# Shaping a helical minibinder against a Streptomyces BON domain protein

We begin with a helical minibinder of 68 residues, lying against a BON domain-containing protein from Streptomyces. The structures and binding effects we will look at all come from calculation, not experiment.

Here is the target: MSTHDPTQPEYRAQHLRDRLAHEDVAELGVRVELRGPTVLVWGPVSSPDCRERILRIAGQVLDPLEWRHDLTVVSARPPDREEDLR

And here is the starting design: PSPYQRFQAEVRRLVRNGASIAALLAALFRGGHALLAARKAGEVSEAEYRRDRGRLLDFSDELHRLSQ

In silico complex, binder last:
Amino acid sequence: MSTHDPTQPEYRAQHLRDRLAHEDVAELGVRVELRGPTVLVWGPVSSPDCRERILRIAGQVLDPLEWRHDLTVVSARPPDREEDLR
Amino acid sequence: PSPYQRFQAEVRRLVRNGASIAALLAALFRGGHALLAARKAGEVSEAEYRRDRGRLLDFSDELHRLSQ
């Protein structure tokens, strides 16, 4: 409990938020939160490619800290693209 | 109209019609995708892109607060 500097996970989380804001991606729903010593990267994303890019970036910024992810691809993209065929 | 202006019009329509937070999130993704596509196509400047992306992020934060 007393061995870790609590500002380090918060610093890394903020750095990740900054990094995502400067990347060429449309990940406007992604959130980066601290839950104890663990960084959680979660939220809806617009495509599988975006999900993979975000996970790659998160690893680069957060490793070797404890972190987890819960990114869900949401079918809110333009209706005539992937899931609106009918 | 710019991608951001189209997004604003869509949100105003959705709110007027009592749309759910999920519907507003879907609109946010459509707006973000359109804005990025316009930047890639050279249709909006980098400064305009950054400004409007910040506005979309502010909207995203508001949706998150409303879902609490």

The binder makes contact through its second and third helices. In the middle, the target's L28 projects from a loop and meets binder L28, R53, L56 and L57, while binder S60 hydrogen-bonds to its backbone. On the same loop, binder L36 rests against target D24 and A26, and binder R39 forms a salt bridge with D24.

Nearby, binder L25 and F29 lie against a patch around target P44. Binder D61 pairs with R31 on a target strand, and binder H64 leans on target R31 and W42.

Each step makes several replacements in the parent sequence, meaning the best design so far, and is judged against it. Replacements always refer to the binder.

## Around the target's L28

Our first step is L28F+R39D+S60Q. In the parent, binder L28 touches the target's L28, R39 pairs with target D24, and S60 bonds to the backbone of target L28. Predicted binding is weaker, and we keep the parent.

The variant has no dependable binding pose, so we have no new contacts to read. We can only reason from chemistry: aspartate would face the like charge of D24, and glutamine may be too long for serine's short hydrogen bond.

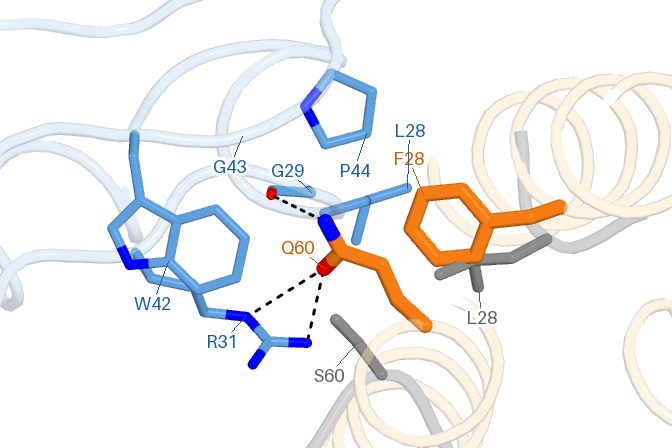
S60Q and L28F near target L28, G29, R31 and P44, with old side chains in gray, new ones in orange and target residues in blue. Here and below, any dashes link polar atoms that lie close in one sampled model; some don't hold up in repeat predictions, and the text doesn't count them.

Next comes L28Y+K40D, which changes the same binder leucine and a second-helix lysine that just grazes target D24. The pair is computed to be unfavorable, and again the placement is uncertain. Tyrosine may fit poorly in a leucine-to-leucine contact, or the added acid may be repelled by D24.

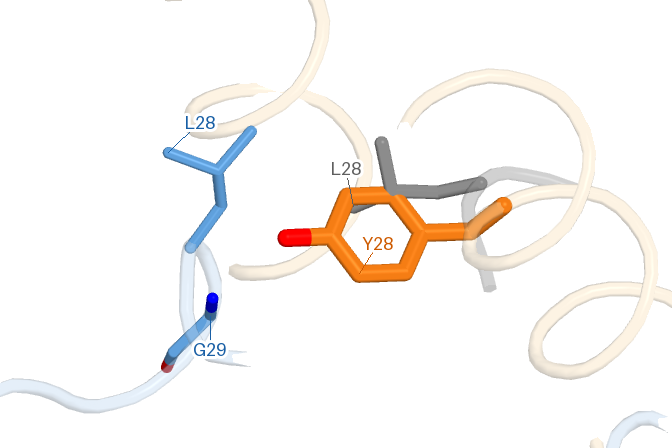
L28Y beside target L28 and G29.

With R30V+G32E we stay on the second helix. R30 brushes target A76, R77 and P78, and G32 lies lightly against target A26 and L28. Predicted affinity is lower, with no reliable pose. Glycine takes almost no room, so a long, charged glutamate could be hard to house beside those nonpolar residues, though the valine may contribute too.

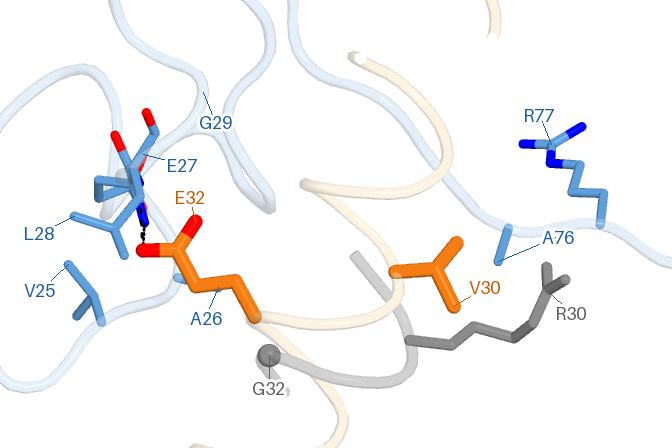
G32E and R30V, with target V25 to G29, A76 and R77.

## The nonpolar contacts and their neighbors

L25M+L36Y+L57Y replaces three leucines: L25 on target P44, L36 on target D24 and A26, and L57 on target L28. This step is predicted to be harmful, and the model cannot settle on a complex. Perhaps the tyrosines are too bulky where the helices meet the target loop.

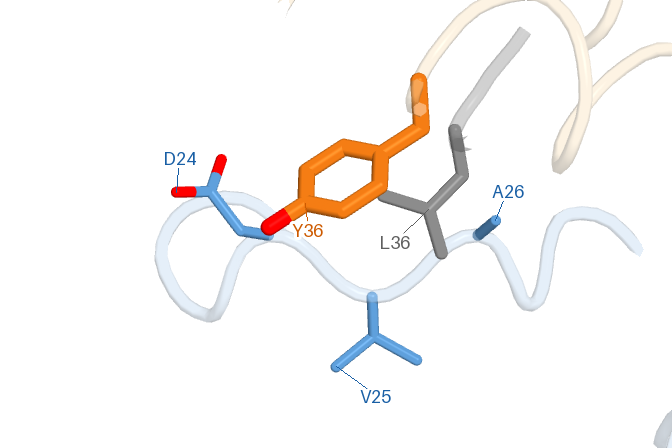
L36Y next to target D24, V25 and A26.

Now consider A26E+L28F+R39K. Binder A26 has a faint contact with target A76, binder L28 meets the target's L28, and R39 bridges to target D24. Predicted binding is weaker, and no trustworthy pose emerges. Lysine keeps the positive charge, so charge at position 39 is apparently not enough to offset the rest of this set.

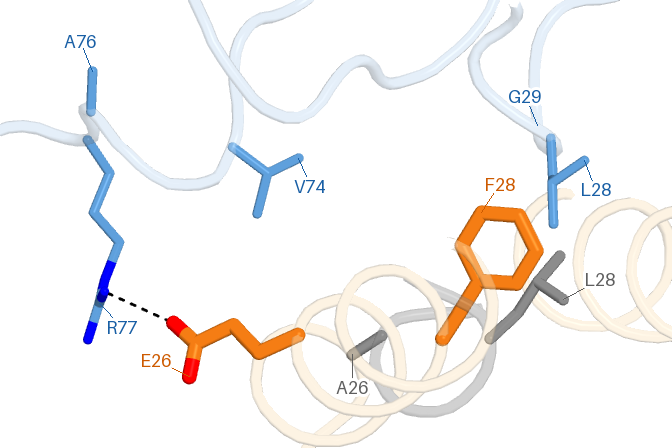
L28F and A26E, with target L28, G29, V74, A76 and R77.

In L25M+L28A+H64Y, the outgoing residues are L25 on target P44, L28 on the target's L28, and H64 on target R31 and W42. The combination is predicted to be deleterious, and its docking is unclear. Alanine would remove much of the packing surface at position 28. Both larger and smaller residues there have now appeared in poorer variants, suggesting that leucine fits well, although it never changes alone.

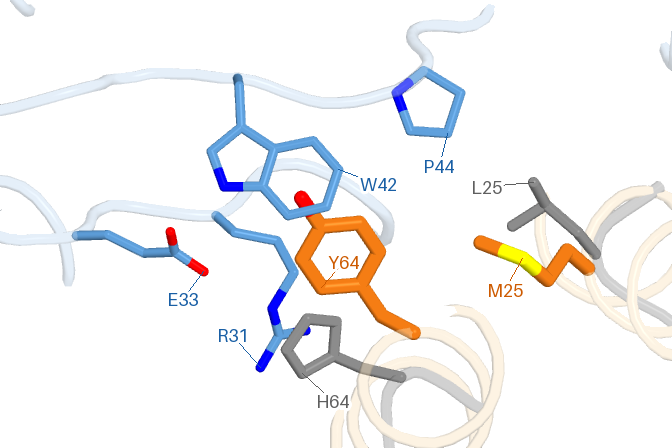
H64Y and L25M laid onto the parent's pose, near target R31, E33, W42 and P44.

## Charged residues and the edges of the site

L28F+L36E+R53E alters two binder residues that touch the target's L28, namely L28 and R53, along with L36 against target D24 and A26. Predicted affinity is lower, and the binder again lacks a well-defined position. The target loop carries E23, D24 and E27, so adding acids opposite it plausibly causes repulsion. The phenylalanine remains a suspect as well.

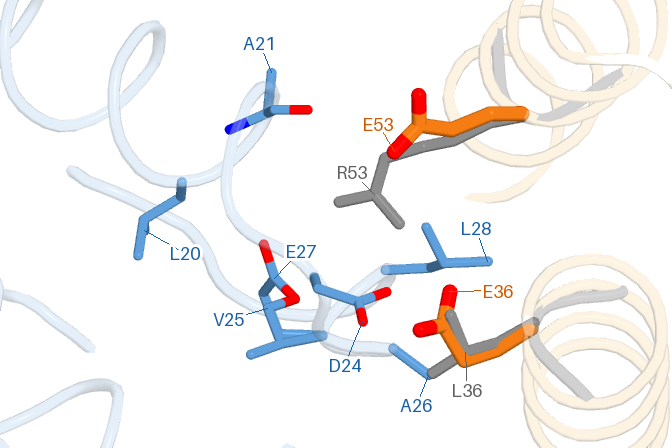
R53E and L36E laid onto the parent's pose, facing target L20, A21 and D24 to L28.

Then we have F29Y+R39I+Y49F. F29 covers target P44, V45 and A76, R39 pairs with target D24, and Y49, on the third helix, has no lasting target contact. The set is computed to be unfavorable, with no convincing pose. Isoleucine cannot form the salt bridge, and a hydroxyl at position 29 might sit badly on a nonpolar patch.

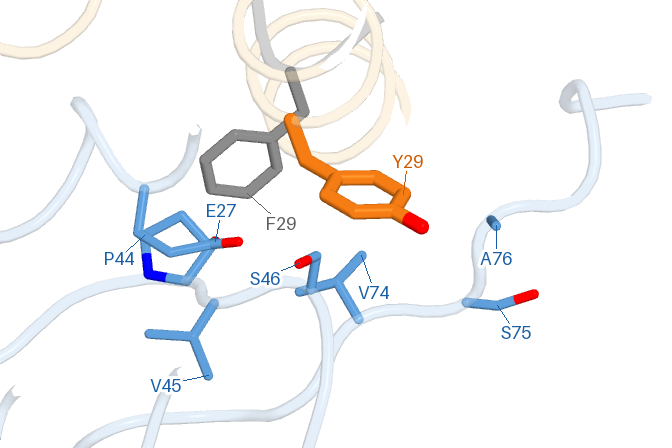
F29Y near target P44, V45, S46, V74 and A76.

R30H+R53M+D61S removes three charges. R30 skims target A76 to P78, R53 lies against target L28, and D61 pairs with target R31. Predicted binding is weaker, and the arrangement of the complex is uncertain. Giving up the D61 salt bridge, or the positive charge near the acidic loop, could each be responsible.

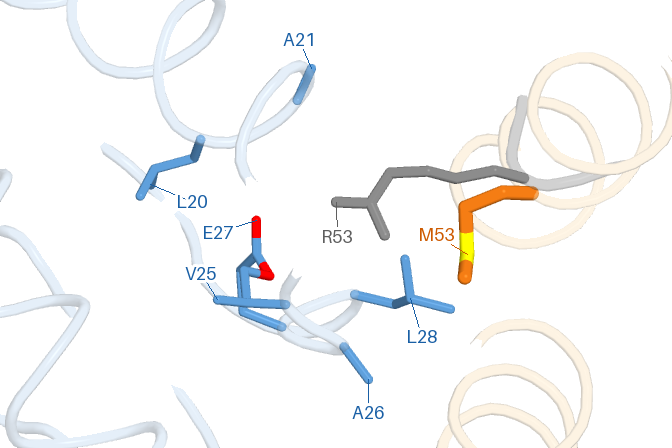
R53M laid onto the parent's pose, beside target L20, A21 and V25 to L28.

We turn to A22R+H33N+S67A. Neither A22 nor S67 keeps in touch with the target, and H33 only grazes target A26. This step is predicted to be neutral, and the parent stays.

R22 now brushes target V74, N33 still grazes target A26, and A67 has no regular partner. Binder R30 gains a hydrogen bond to the backbone of target A76, without an evident overall benefit. These peripheral positions seem to tolerate such changes.

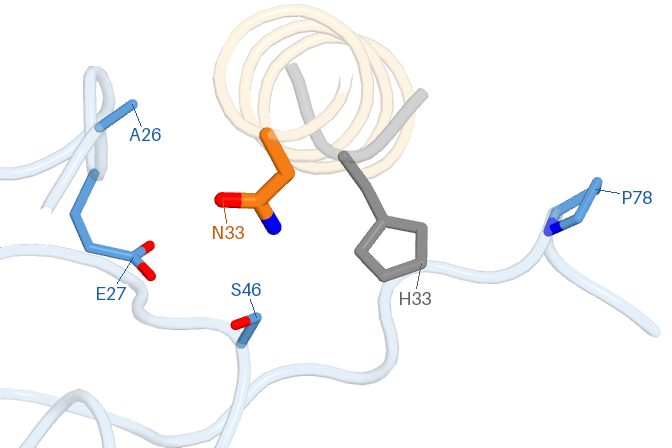
H33N with target A26, E27, S46 and P78.

## Where the helices meet the target loops

The next step is A26F+L57W+S60M. Binder A26 is in slight contact with target A76, L57 rests on target L28, and S60 bonds to that leucine's backbone. It is predicted to be harmful, and no pose can be assigned with confidence. All three side chains grow, which may crowd the interface, and methionine lacks serine's hydrogen-bonding hydroxyl.

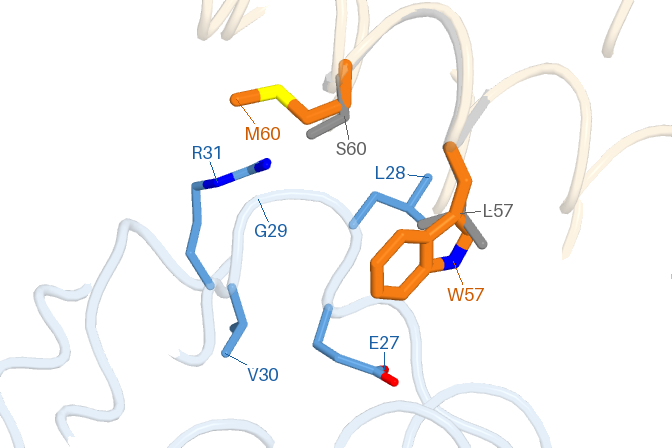
L57W and S60M laid onto the parent's pose, along target E27 to R31.

Now take L25W+R30K+L36V. L25 rests on target P44, R30 skims target A76 to P78, and L36 lies against target D24 and A26. Predicted binding is much stronger, and this variant becomes the parent sequence.

W25 covers target G29 as well as P44. V36 only brushes target D24 and V25, and K30 has no persistent contact. On the third helix, S60 gains a hydrogen bond to target R31, and H64 gains one to the backbone of target G29.

A broad ring suits the exposed surfaces of glycine and proline, and the shorter valine may let the helices settle differently. Either could help explain the new bonds, but we cannot divide the credit.

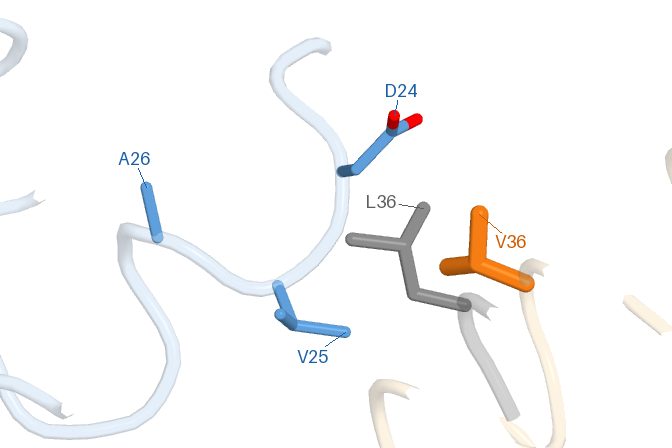
L36V beside target D24, V25 and A26.

From this parent we make K30R+G32A+H33F. K30 has no regular partner, G32 brushes target V25 and L28, and H33 lies on target V25. The step is computed to be favorable, and all three replacements carry forward, returning position 30 to arginine.

A32 now nestles against target A26 and L28, and F33 rests on target A26. A methyl group may fill a space too tight for the glutamate we saw earlier, and alanine also generally stabilizes a helix relative to glycine. Phenylalanine adds nonpolar surface. R30 comes near the like charge of target R86, so its contacts offer no explanation for the gain.

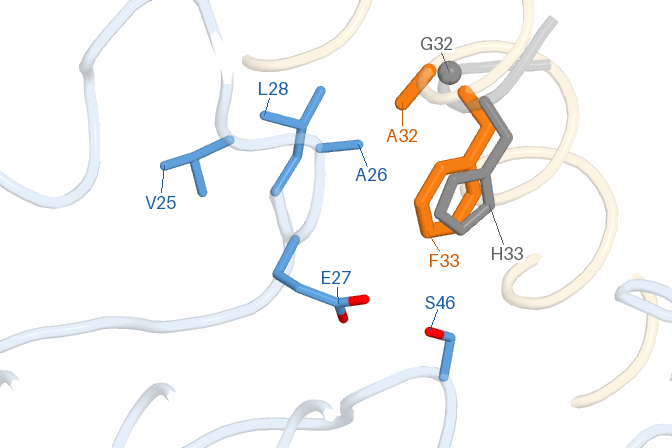
H33F and G32A against target V25 to L28 and S46.

Y49F+L57I takes us to the third helix. In the current parent, Y49 lies against target E23 and hydrogen-bonds to its backbone, while L57 touches target L28. Predicted affinity is higher, so both replacements join the parent sequence.

F49 keeps the contact with E23 but loses the hydrogen bond, and I57 still meets target L28. These contacts do not really explain the improvement. Isoleucine may simply fit better, preserving leucine's size where tyrosine and tryptophan did not. Notice that Y49F also appeared in a poorer variant, with other partners and another parent.

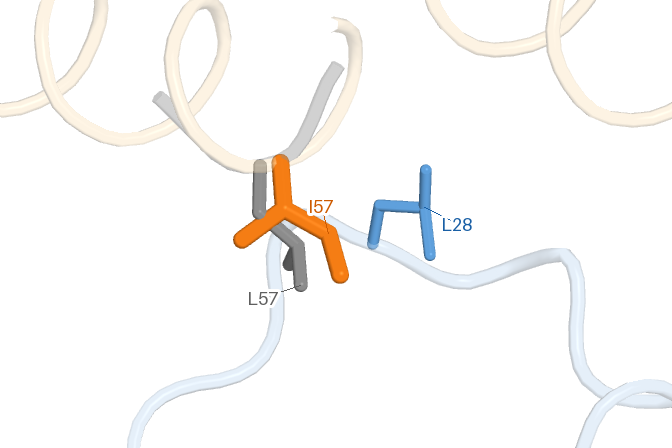
L57I against target L28.

## The aromatic contacts

In A22L+F29G+S60A, we replace A22, which grazes target V74; F29, which now covers target P44, V45 and S46; and S60, which bonds to target R31 and the backbone of target L28. Predicted binding is far weaker, and the parent is retained.

L22 still only grazes V74. G29 of the binder holds no contact, and A60 merely brushes target L28, G29 and R31. Binder F49 also leaves target E23, and binder R53 loses a hydrogen bond to the backbone of target H22. New contacts from binder R30 to target R77 and P79, and from R53 to target V25, do not compensate. The likely cause is the combined loss of ring packing and serine's hydrogen bonds.

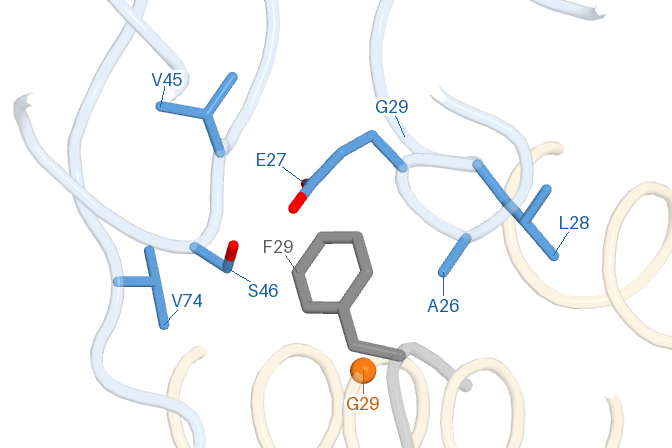
F29G with target A26 to G29, V45, S46 and V74.

F33Y+F49M changes two phenylalanines, F33 on target A26 and F49 on target E23. The pair is predicted to be deleterious and is not carried forward.

Y33 now lies against target S46 and hydrogen-bonds to it, in place of the A26 contact. M49 has no stable hold on the target, and binder R53 again loses its bond to the backbone of target H22. The new hydrogen bond seems not to repay these losses, and the ring at position 49 may help keep this end of the interface seated.

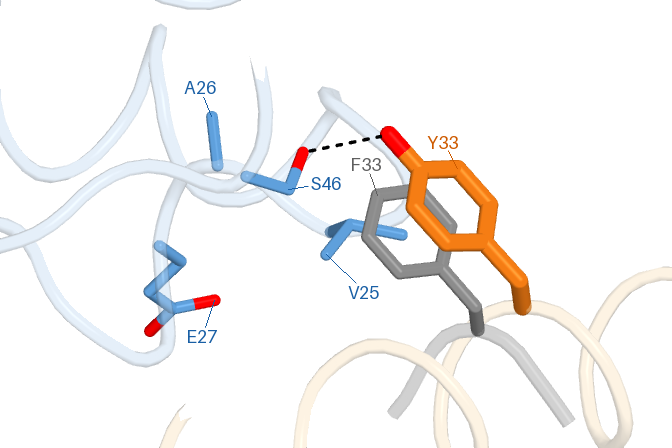
F33Y near target V25, A26, E27 and S46.

## What this target wants from a binder

The best design is the parent sequence that emerges from Y49F+L57I: PSPYQRFQAEVRRLVRNGASIAALWAALFRGAFALVAARKAGEVSEAEFRRDRGRLIDFSDELHRLSQ

It differs from the start by L25W+G32A+H33F+L36V+Y49F+L57I. Its predicted binding is much stronger, and its interface is modelled with confidence.

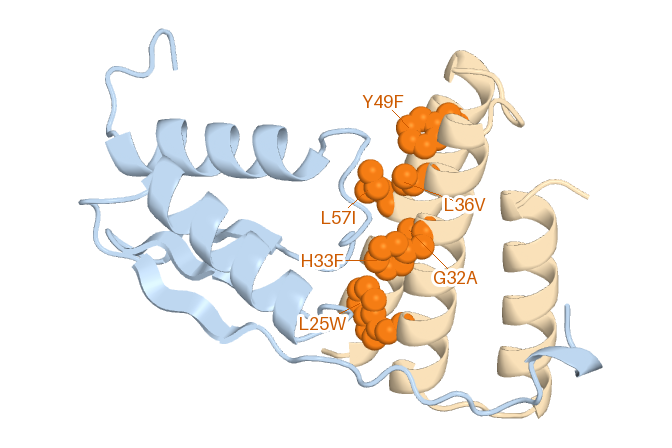
The whole final complex, with the target in pale blue, the binder in pale orange and the side chains that differ from the start as orange spheres.

The predictions favor a close nonpolar fit around target L28, supplied by a small A32 and aliphatic L56 and I57, with the binder's own L28 left in place. They also favor aromatic rings on the target's loops: W25 on G29 and P44, F29 on P44 to S46, F33 on A26, and F49 on E23. The short valine at position 36 accompanies the largest gain.

Polar residues complete the grip. Binder R53 bonds to the backbone of target A21, H22 and V25, and the small hydroxyl of S60 reaches target R31 and the L28 backbone. D61 pairs with target R31, while H64 bonds to the backbone of target G29 and rests on target R31 and W42. The starting salt bridge from R39 is not among the final contacts.

The predictions discourage new acids facing the target's acidic loop, large rings at binder positions 28, 36 and 57, and the loss of F29, F49 or S60. Since every step changes several residues, these preferences are inferences from combinations, and none is established for a single position alone.